# Minibinder design against a Saccharothrix HEAT repeat protein

The target is a HEAT repeat protein from Saccharothrix, possibly a single domain of it.

Target sequence: MLADIRTGDPQVANQALLELTYDDPDGDWVEPILLEHLAPKYDVRLRLLATTCLGHLARIHGKITRGTVVPTLRTLLSDPVVGGTAQDALDDIDQFAPAEPRARP

Starting minibinder: GKLESKWELEMYAEIKRVFRRAFDTGKPEEVVEFFRETLESIEDPEQIRRFLNNFALVAKQYRRRWLRRQ

Modelled complex:
């Protein structure tokens, strides 16, 4: 699975990242993998997918490491390629893994 | 349960892509067309309900962005 992400074929790498995100019962393991693949050195399609998958993690598990993930996504908001997708992921995190639990007054 | 499947996550991602494209291009009619075409393609009542719920969720997120553009 991780070797497939490093292949050079964007379609194979994208499918592997999706499968890790969908199938990891412990979102804590895949989260740092997704964060790593946001970096500018990676193919833009993989960066976009990793950004989307962070939103998927929040939806799947109802939790995410907001202290690292949110600031990282905020640094991407001004990026012309991934910024829109980063905002979408931040909205997913707010919706599915909010800082304040659903039991709001 | 089983409706938090790969289908639901992929559909949710597609809804977001359509809204973002419509927002970026200023063409909200593309969202309306996508809604109509997608709804007509779904025959399972539970998938219809999931689509409508996810569509409304994304629309609410993008409504806030559109109002801030003002």
């Amino acid at each position: 699975m991780l070797a497939d992400i490093r292949t050079g074929d964007p379609q194979v790498a994208n499918q592997a990242l999706l499968e890790l995100t969908y199938d990891d019962p412990d979102g804590d393991w895949v989260e740092p993998i997704l964060l790593e693949h946001l970096a500018p050195k990676y193919d833009v399609r993989l960066r976009l997918l990793a950004t989307t998958c962070l939103g998927h993690l929040a939806r799947i598990h109802g939790k995410i490491t907001r202290g690292t993930v949110v600031p990282t996504l905020r640094t991407l908001l001004s990026d012309p390629v991934v910024g829109g997708t980063a905002q979408d992921a931040l909205d997913d995190i707010d919706q599915f893994a909010p800082a304040e639990p659903r039991a709001r007054p | 349960g089983k409706l938090e499947s790969k289908w639901e996550l992929e559909m949710y991602a597609e809804i977001k892509r359509v809204f973002r494209r419509a927002f970026d291009t200023g063409k909200p009619e593309e969202v309306v067309e996508f809604f109509r075409e997608t709804l007509e393609s779904i025959e399972d009542p539970e998938q219809i309900r999931r689509f409508l719920n996810n569509f409304a969720l994304v629309a609410k997120q993008y409504r806030r962005r559109w109002l801030r553009r003002q």

All structures here are predictions, and each mutation's effect on binding is computed rather than measured.

## 1. A13Y and N54S

Binder Ala13, in helix 1, grazes target His56, and Asn54, in helix 3, hydrogen-bonds to target Arg59. The mutant ranks worse than the starting design, which remains the baseline. No reliable binding mode emerges. Tyrosine may crowd the target, or serine may fall short of Arg59.

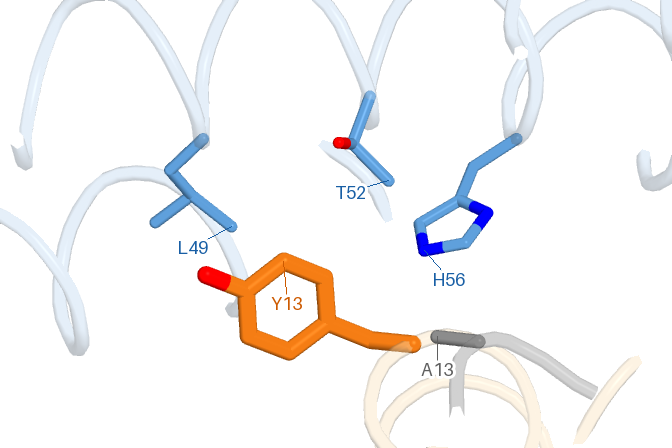
A13Y near target Leu49, Thr52 and His56, with the old side chain gray, the new one orange and target residues blue. These views use one predicted model apiece and draw its polar contacts as dashes; the text goes by what most predictions agree on, which may be fewer bonds.

## 2. A13Q and N54Q

Glutamine replaces the same two binder residues, next to target His56 and Arg59. This mutant is predicted to bind more weakly and is dropped. Its placement is again uncertain. Both mutants enlarge Ala13, suggesting limited room, but both also alter Asn54.

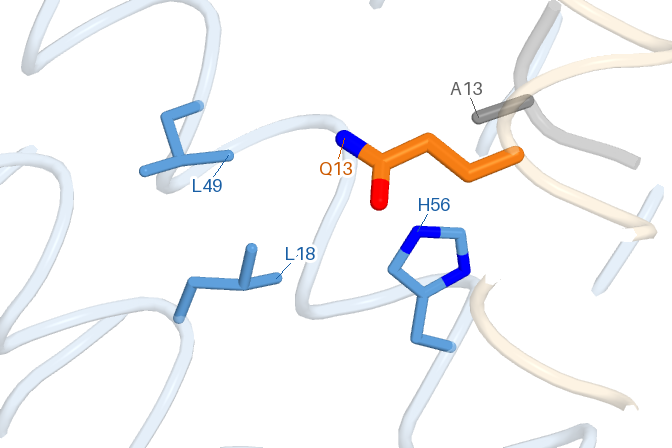
A13Q near target Leu18, Leu49 and His56.

## 3. E10D and L57H

Binder Glu10 brushes target Tyr22, while Leu57 rests against target Gln95 and Phe96. The pair ranks far worse and is set aside. The complex cannot be modelled with confidence. A polar imidazole may be a poor substitute for leucine beside Phe96, though shortening Glu10 could contribute.

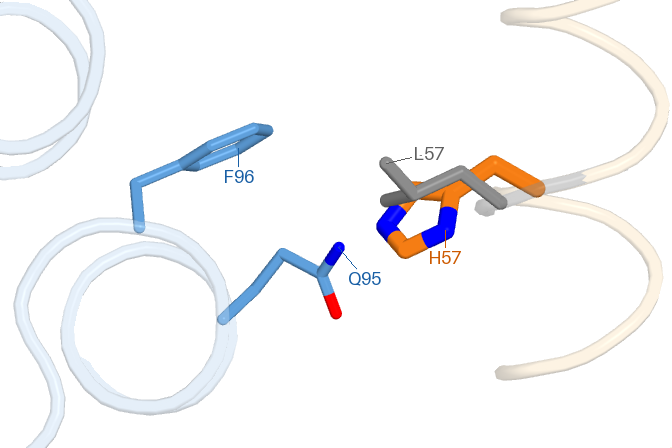
L57H beside target Gln95 and Phe96.

## 4. K16Q and D44S

Binder Lys16 lies against target Asp88 and forms a salt bridge with Asp92; Asp44, in a loop, has no lasting target contact. The modelled interface improves, and this mutant becomes the baseline.

Gln16 keeps the Asp88 contact and hydrogen-bonds to Asp92, which also gains a hydrogen bond from binder Gln61. Ser44 stays out of the interface. A neutral donor may let these polar groups fit together better, although an indirect effect of D44S remains possible.

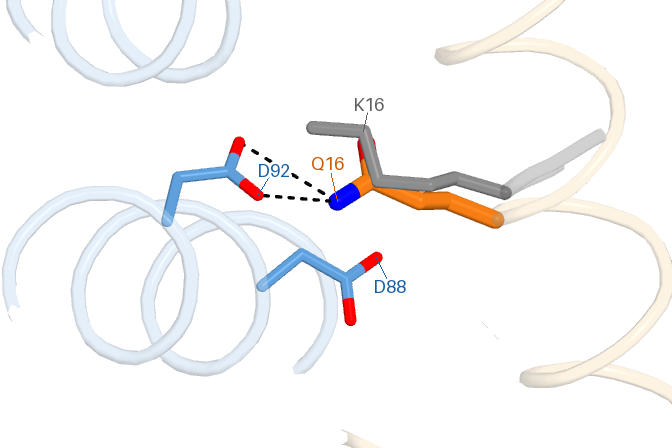
K16Q with target Asp88 and Asp92.

## 5. Y12F and L57N

Binder Tyr12 hydrogen-bonds to target Asp92 and leans on Asp92 and Phe96. Leu57 now lightly contacts target Gln95 and Phe96. These mutations are predicted to destabilize the complex severely, so the baseline stands. No dependable pose is found. Phenylalanine lacks the hydroxyl that can bond to Asp92, and asparagine removes nonpolar surface near Phe96; either could matter.

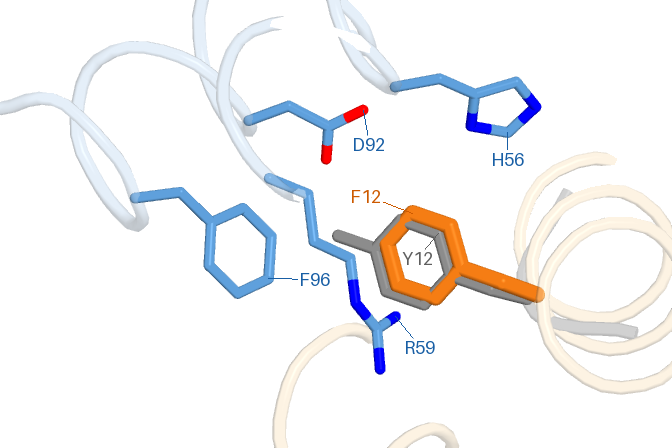
Y12F overlaid on the baseline pose, with target His56, Arg59, Asp92 and Phe96.

## 6. R65H

Binder Arg65, in helix 3, forms salt bridges with target Asp88 and Asp91, lies along Gln87 and Asp88, and hydrogen-bonds to the Gln87 backbone. The mutation is predicted to diminish binding sharply and is rejected.

The mutant has no convincing docked position, and here a single change is responsible. Histidine is shorter and mostly neutral, so it probably cannot span two carboxylates as arginine does.

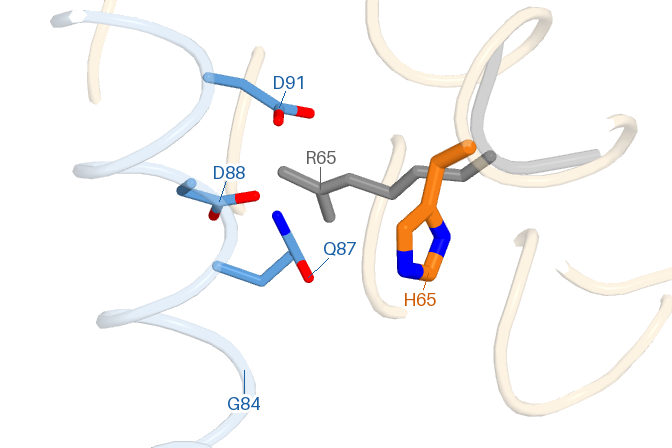
R65H overlaid on the baseline pose, with target Gln87, Asp88 and Asp91.

## 7. E8K and L9I

Binder Glu8 forms a salt bridge with target Arg59, and Leu9 nestles among target Tyr22, His56, Arg59 and Ile60. The modelled interface deteriorates, and neither mutation is kept.

Lys8 finds no steady partner, Ile9 retains its neighbours except Arg59, and binder Asn54 loses its hydrogen bond to that arginine. Charge reversal and altered branching plausibly combine to leave Arg59 poorly supported.

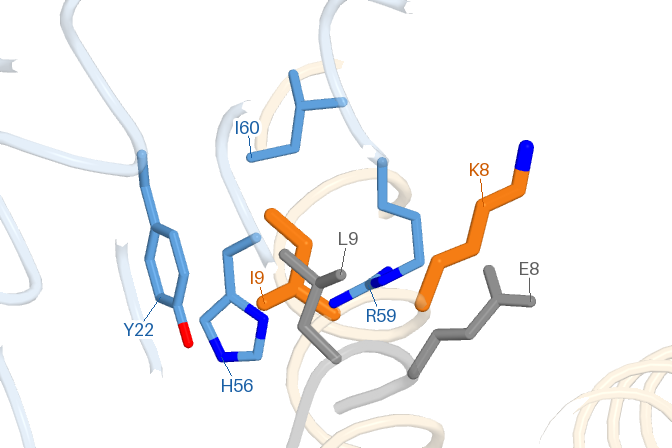
L9I and E8K with target Tyr22, His56, Arg59 and Ile60.

## 8. L57H and Y62N

Binder Leu57 skims target Gln95 and Phe96, and Tyr62 hydrogen-bonds to target Asp88. The mutant ranks far below the baseline and is discarded. Its binding mode is unresolved. Asparagine may be too short to reach Asp88, and a polar residue at 57 again accompanies a large setback, though never in isolation.

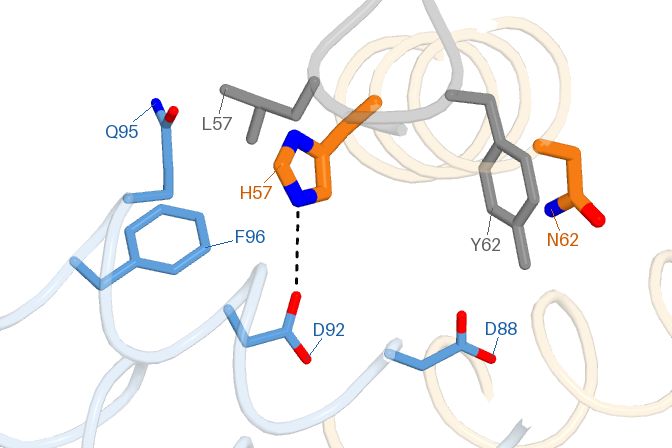
L57H and Y62N with target Asp88, Asp92, Gln95 and Phe96.

## 9. R20D and R65H

Binder Arg20 covers target Gly84 and Thr85 and forms a salt bridge with Asp88. Arg65 engages target Gln87, Asp88 and Asp91. Predicted binding is much weaker, leaving the baseline unchanged. The model offers no trustworthy pose. An aspartate at 20 should repel Asp88, but R65H is very costly alone, so the share due to R20D is unknown.

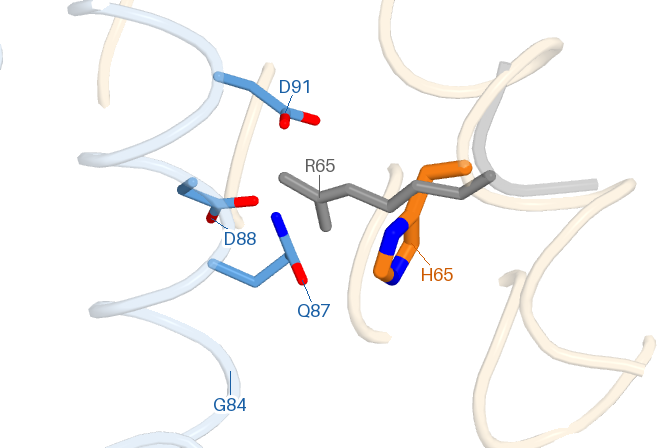
R65H overlaid on the baseline pose, with target Gly84, Gln87, Asp88 and Asp91.

## 10. E4P and K6R

Binder Glu4, in the loop before helix 1, forms a salt bridge with target Arg59, while Lys6 rests on target Tyr22. The pair is predicted to boost binding and joins the baseline.

Pro4 trades the salt bridge for close contact with Arg59, and Arg6 stays on Tyr22. Proline may stiffen the approach to the helix, and arginine's flat guanidinium suits an aromatic neighbour. Their contributions cannot be separated.

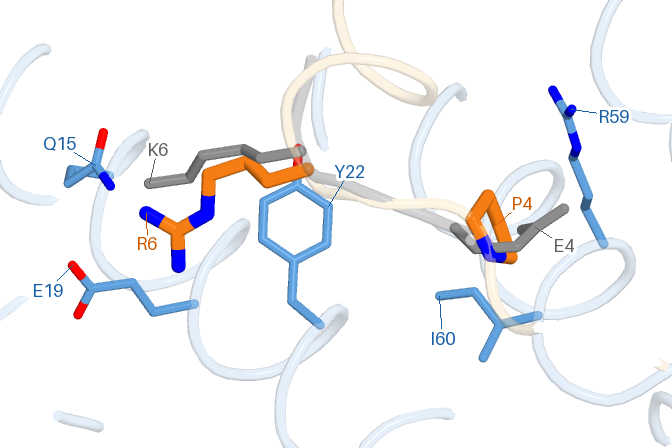
K6R and E4P with target Glu19, Tyr22, Arg59 and Ile60.

## 11. A13N and Q16Y

Binder Ala13 just reaches target Thr52 and His56. Gln16 contacts target Asp88 and hydrogen-bonds to Asp92. The modelled interface deteriorates greatly, and the mutant is abandoned. It cannot be placed reliably. Both side chains grow on the same face of helix 1, so crowding is a reasonable guess.

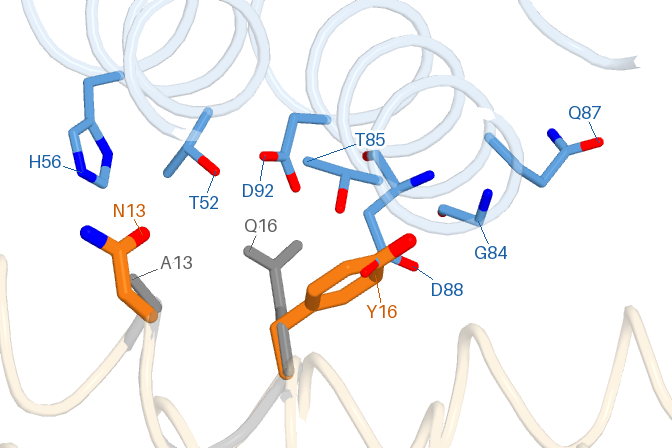
Q16Y and A13N overlaid on the baseline pose, with target Thr52, His56, Asp88 and Asp92.

## 12. Q16K and L57I

Binder Gln16, which meets target Asp88 and Asp92, reverts to lysine, and Leu57, against target Phe96, becomes isoleucine. The mutant ranks worse and is not adopted.

Lys16 regains the Asp92 salt bridge but leaves Asp88, and Ile57 touches Gln95 instead of Phe96. Hydrogen bonds from binder Arg20 to target Thr85, and from binder Gln61 to target Asp92 and Gln95, disappear. Together with mutant 4, this suggests that glutamine suits position 16 better than lysine, even facing acids.

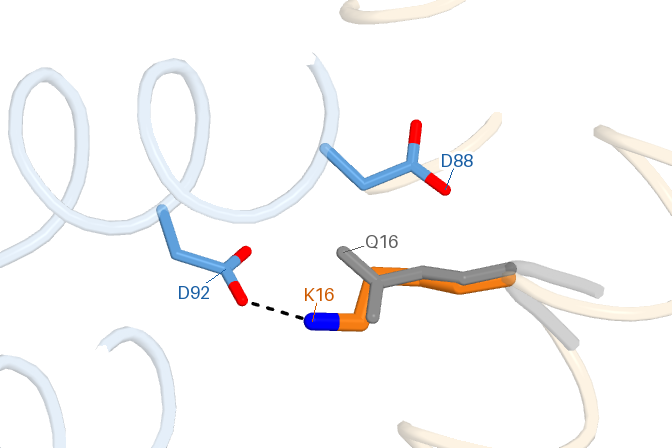
Q16K with target Asp88 and Asp92.

## 13. Q61N

Binder Gln61, in helix 3, sits against target Asp91 and hydrogen-bonds to Asp92 and Gln95. The mutant is predicted to bind more tightly and becomes the baseline.

Asn61 keeps the Asp91 contact but makes neither hydrogen bond, so the contacts do not explain the gain. A shorter side chain may simply cost less to hold in place.

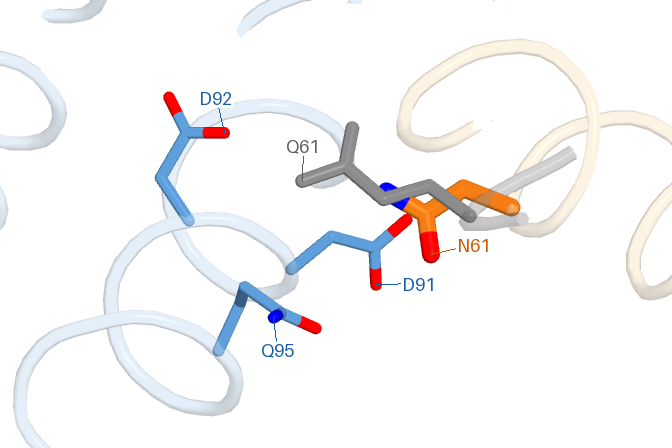
Q61N with target Asp91, Asp92 and Gln95.

## 14. L9T

In this baseline, binder Leu9 fits against target Tyr22, His56 and Ile60. Threonine is predicted to destabilize the complex greatly, so leucine stays.

Thr9 reaches Tyr22 and Ile60 but not His56, and binder Pro4 shifts from target Arg59 to Ile60. A small, polar, β-branched side chain probably fills this largely hydrophobic site poorly.

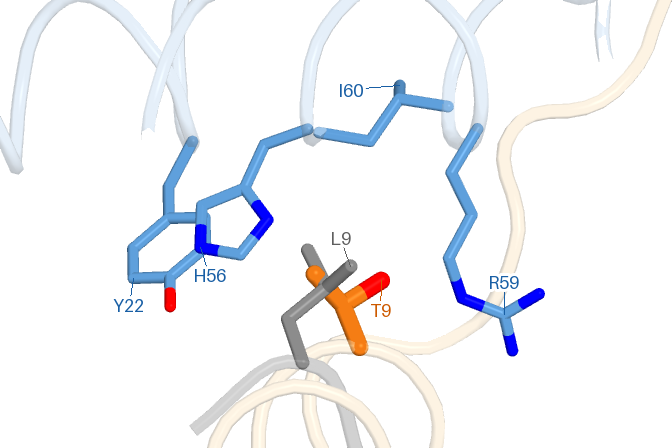
L9T with target Tyr22, His56, Arg59 and Ile60.

## 15. Y12H and L57I

Binder Tyr12 hydrogen-bonds to target Asp92 and lies against Asp92 and Phe96, while Leu57 makes glancing contact with target Gln95 and Phe96. The combination ranks better and is carried forward.

His12 hydrogen-bonds to both Arg59 and Asp92 while remaining against Phe96. Ile57 settles onto Gln95 and Phe96, and binder Glu8 draws against target Arg59. Imidazole can donate and accept hydrogen bonds at once, which seems suited to a spot between a base and an acid. Since L57I also appears in the lower-ranked mutant 12, its value may depend on its neighbours.

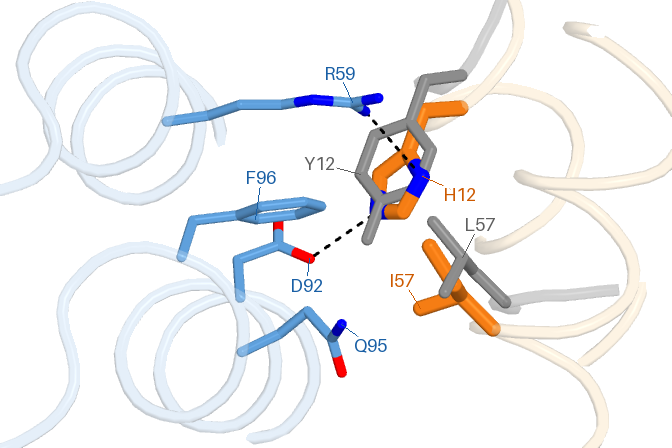
Y12H and L57I with target Arg59, Asp92, Gln95 and Phe96.

## 16. L9F

Binder Leu9 is surrounded by target Tyr22, His56, Arg59 and Ile60. Phenylalanine is predicted to diminish binding and is not retained.

Phe9 touches the same residues, but binder Glu8 no longer lies snugly against Arg59. The bulkier ring may displace its neighbours, suggesting that shape matters here as well as hydrophobicity.

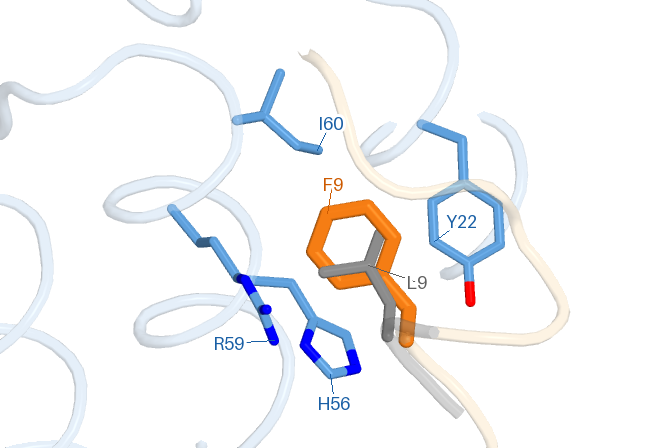
L9F with target Tyr22, His56, Arg59 and Ile60.

## 17. R6F and L9A

Binder Arg6 now forms salt bridges with target Glu19 and Asp23 besides resting on Tyr22. Leu9 contacts target Tyr22, His56, Arg59 and Ile60. The mutant is predicted to bind more weakly, and the baseline holds.

Phe6 touches Leu18 and Tyr22 but gives up the salt bridges, and Ala9 reaches only Tyr22 and His56. Binder His12 gains close contact with target Arg59. The new contacts may partly offset the lost charge pairing and the space left at position 9.

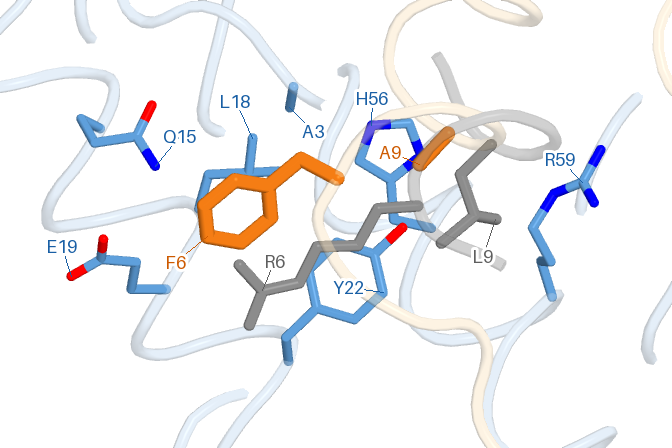
L9A and R6F with target Leu18, Glu19, Tyr22, His56 and Arg59.

## 18. E8D and L9K

Binder Glu8 lies along target Arg59 and forms a salt bridge with it, next to Leu9 in its site by target Tyr22, His56 and Ile60. The mutant ranks far worse and is rejected. No credible pose results. Lysine would put a positive charge in a largely nonpolar site near Arg59, and the shorter aspartate may reach that arginine less easily.

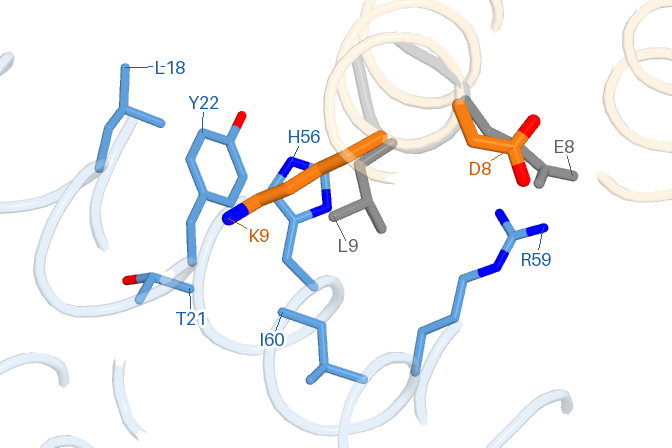
L9K and E8D overlaid on the baseline pose, with target Tyr22, His56, Arg59 and Ile60.

## The final design

Mutant 15 is the best overall, carrying E4P, K6R, Y12H, K16Q, D44S, L57I and Q61N. It ranks far better than the starting design, and its interface is predicted with confidence.

Final sequence: GKLPSRWELEMHAEIQRVFRRAFDTGKPEEVVEFFRETLESIESPEQIRRFLNNFAIVAKNYRRRWLRRQ

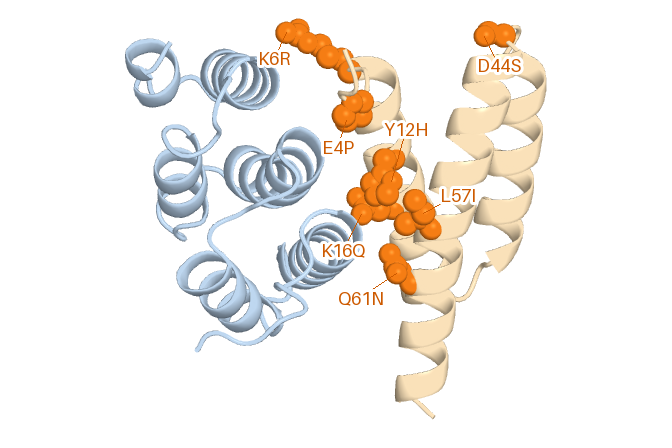
The final complex, with the target pale blue, the binder pale orange and side chains that differ from the start shown as orange spheres.

## What the predictions favor

Single mutations give the clearest guidance. The predictions favor leucine at binder position 9, among target Tyr22, His56, Arg59 and Ile60, and arginine at 65, spanning target Asp88 and Asp91. At 61, beside target Asp91, they prefer asparagine to glutamine despite the lost hydrogen bonds.

The remaining preferences come from paired mutations and are less certain. The target's acidic stretch appears to suit binder Gln16 at Asp92, with Arg20 and Tyr62 at Asp88. Target Arg59 is served by binder Pro4, Glu8 and Asn54, with His12 linking it to Asp92. Binder Arg6 complements target Glu19, Tyr22 and Asp23, while position 57 favors an aliphatic side chain against target Gln95 and Phe96.

The changes to avoid are resizing or adding polarity to binder Leu9, replacing Arg65 with histidine and, more tentatively, enlarging Ala13, making position 57 polar, removing hydrogen bonding at 12 or reversing the charge at 8 or 20.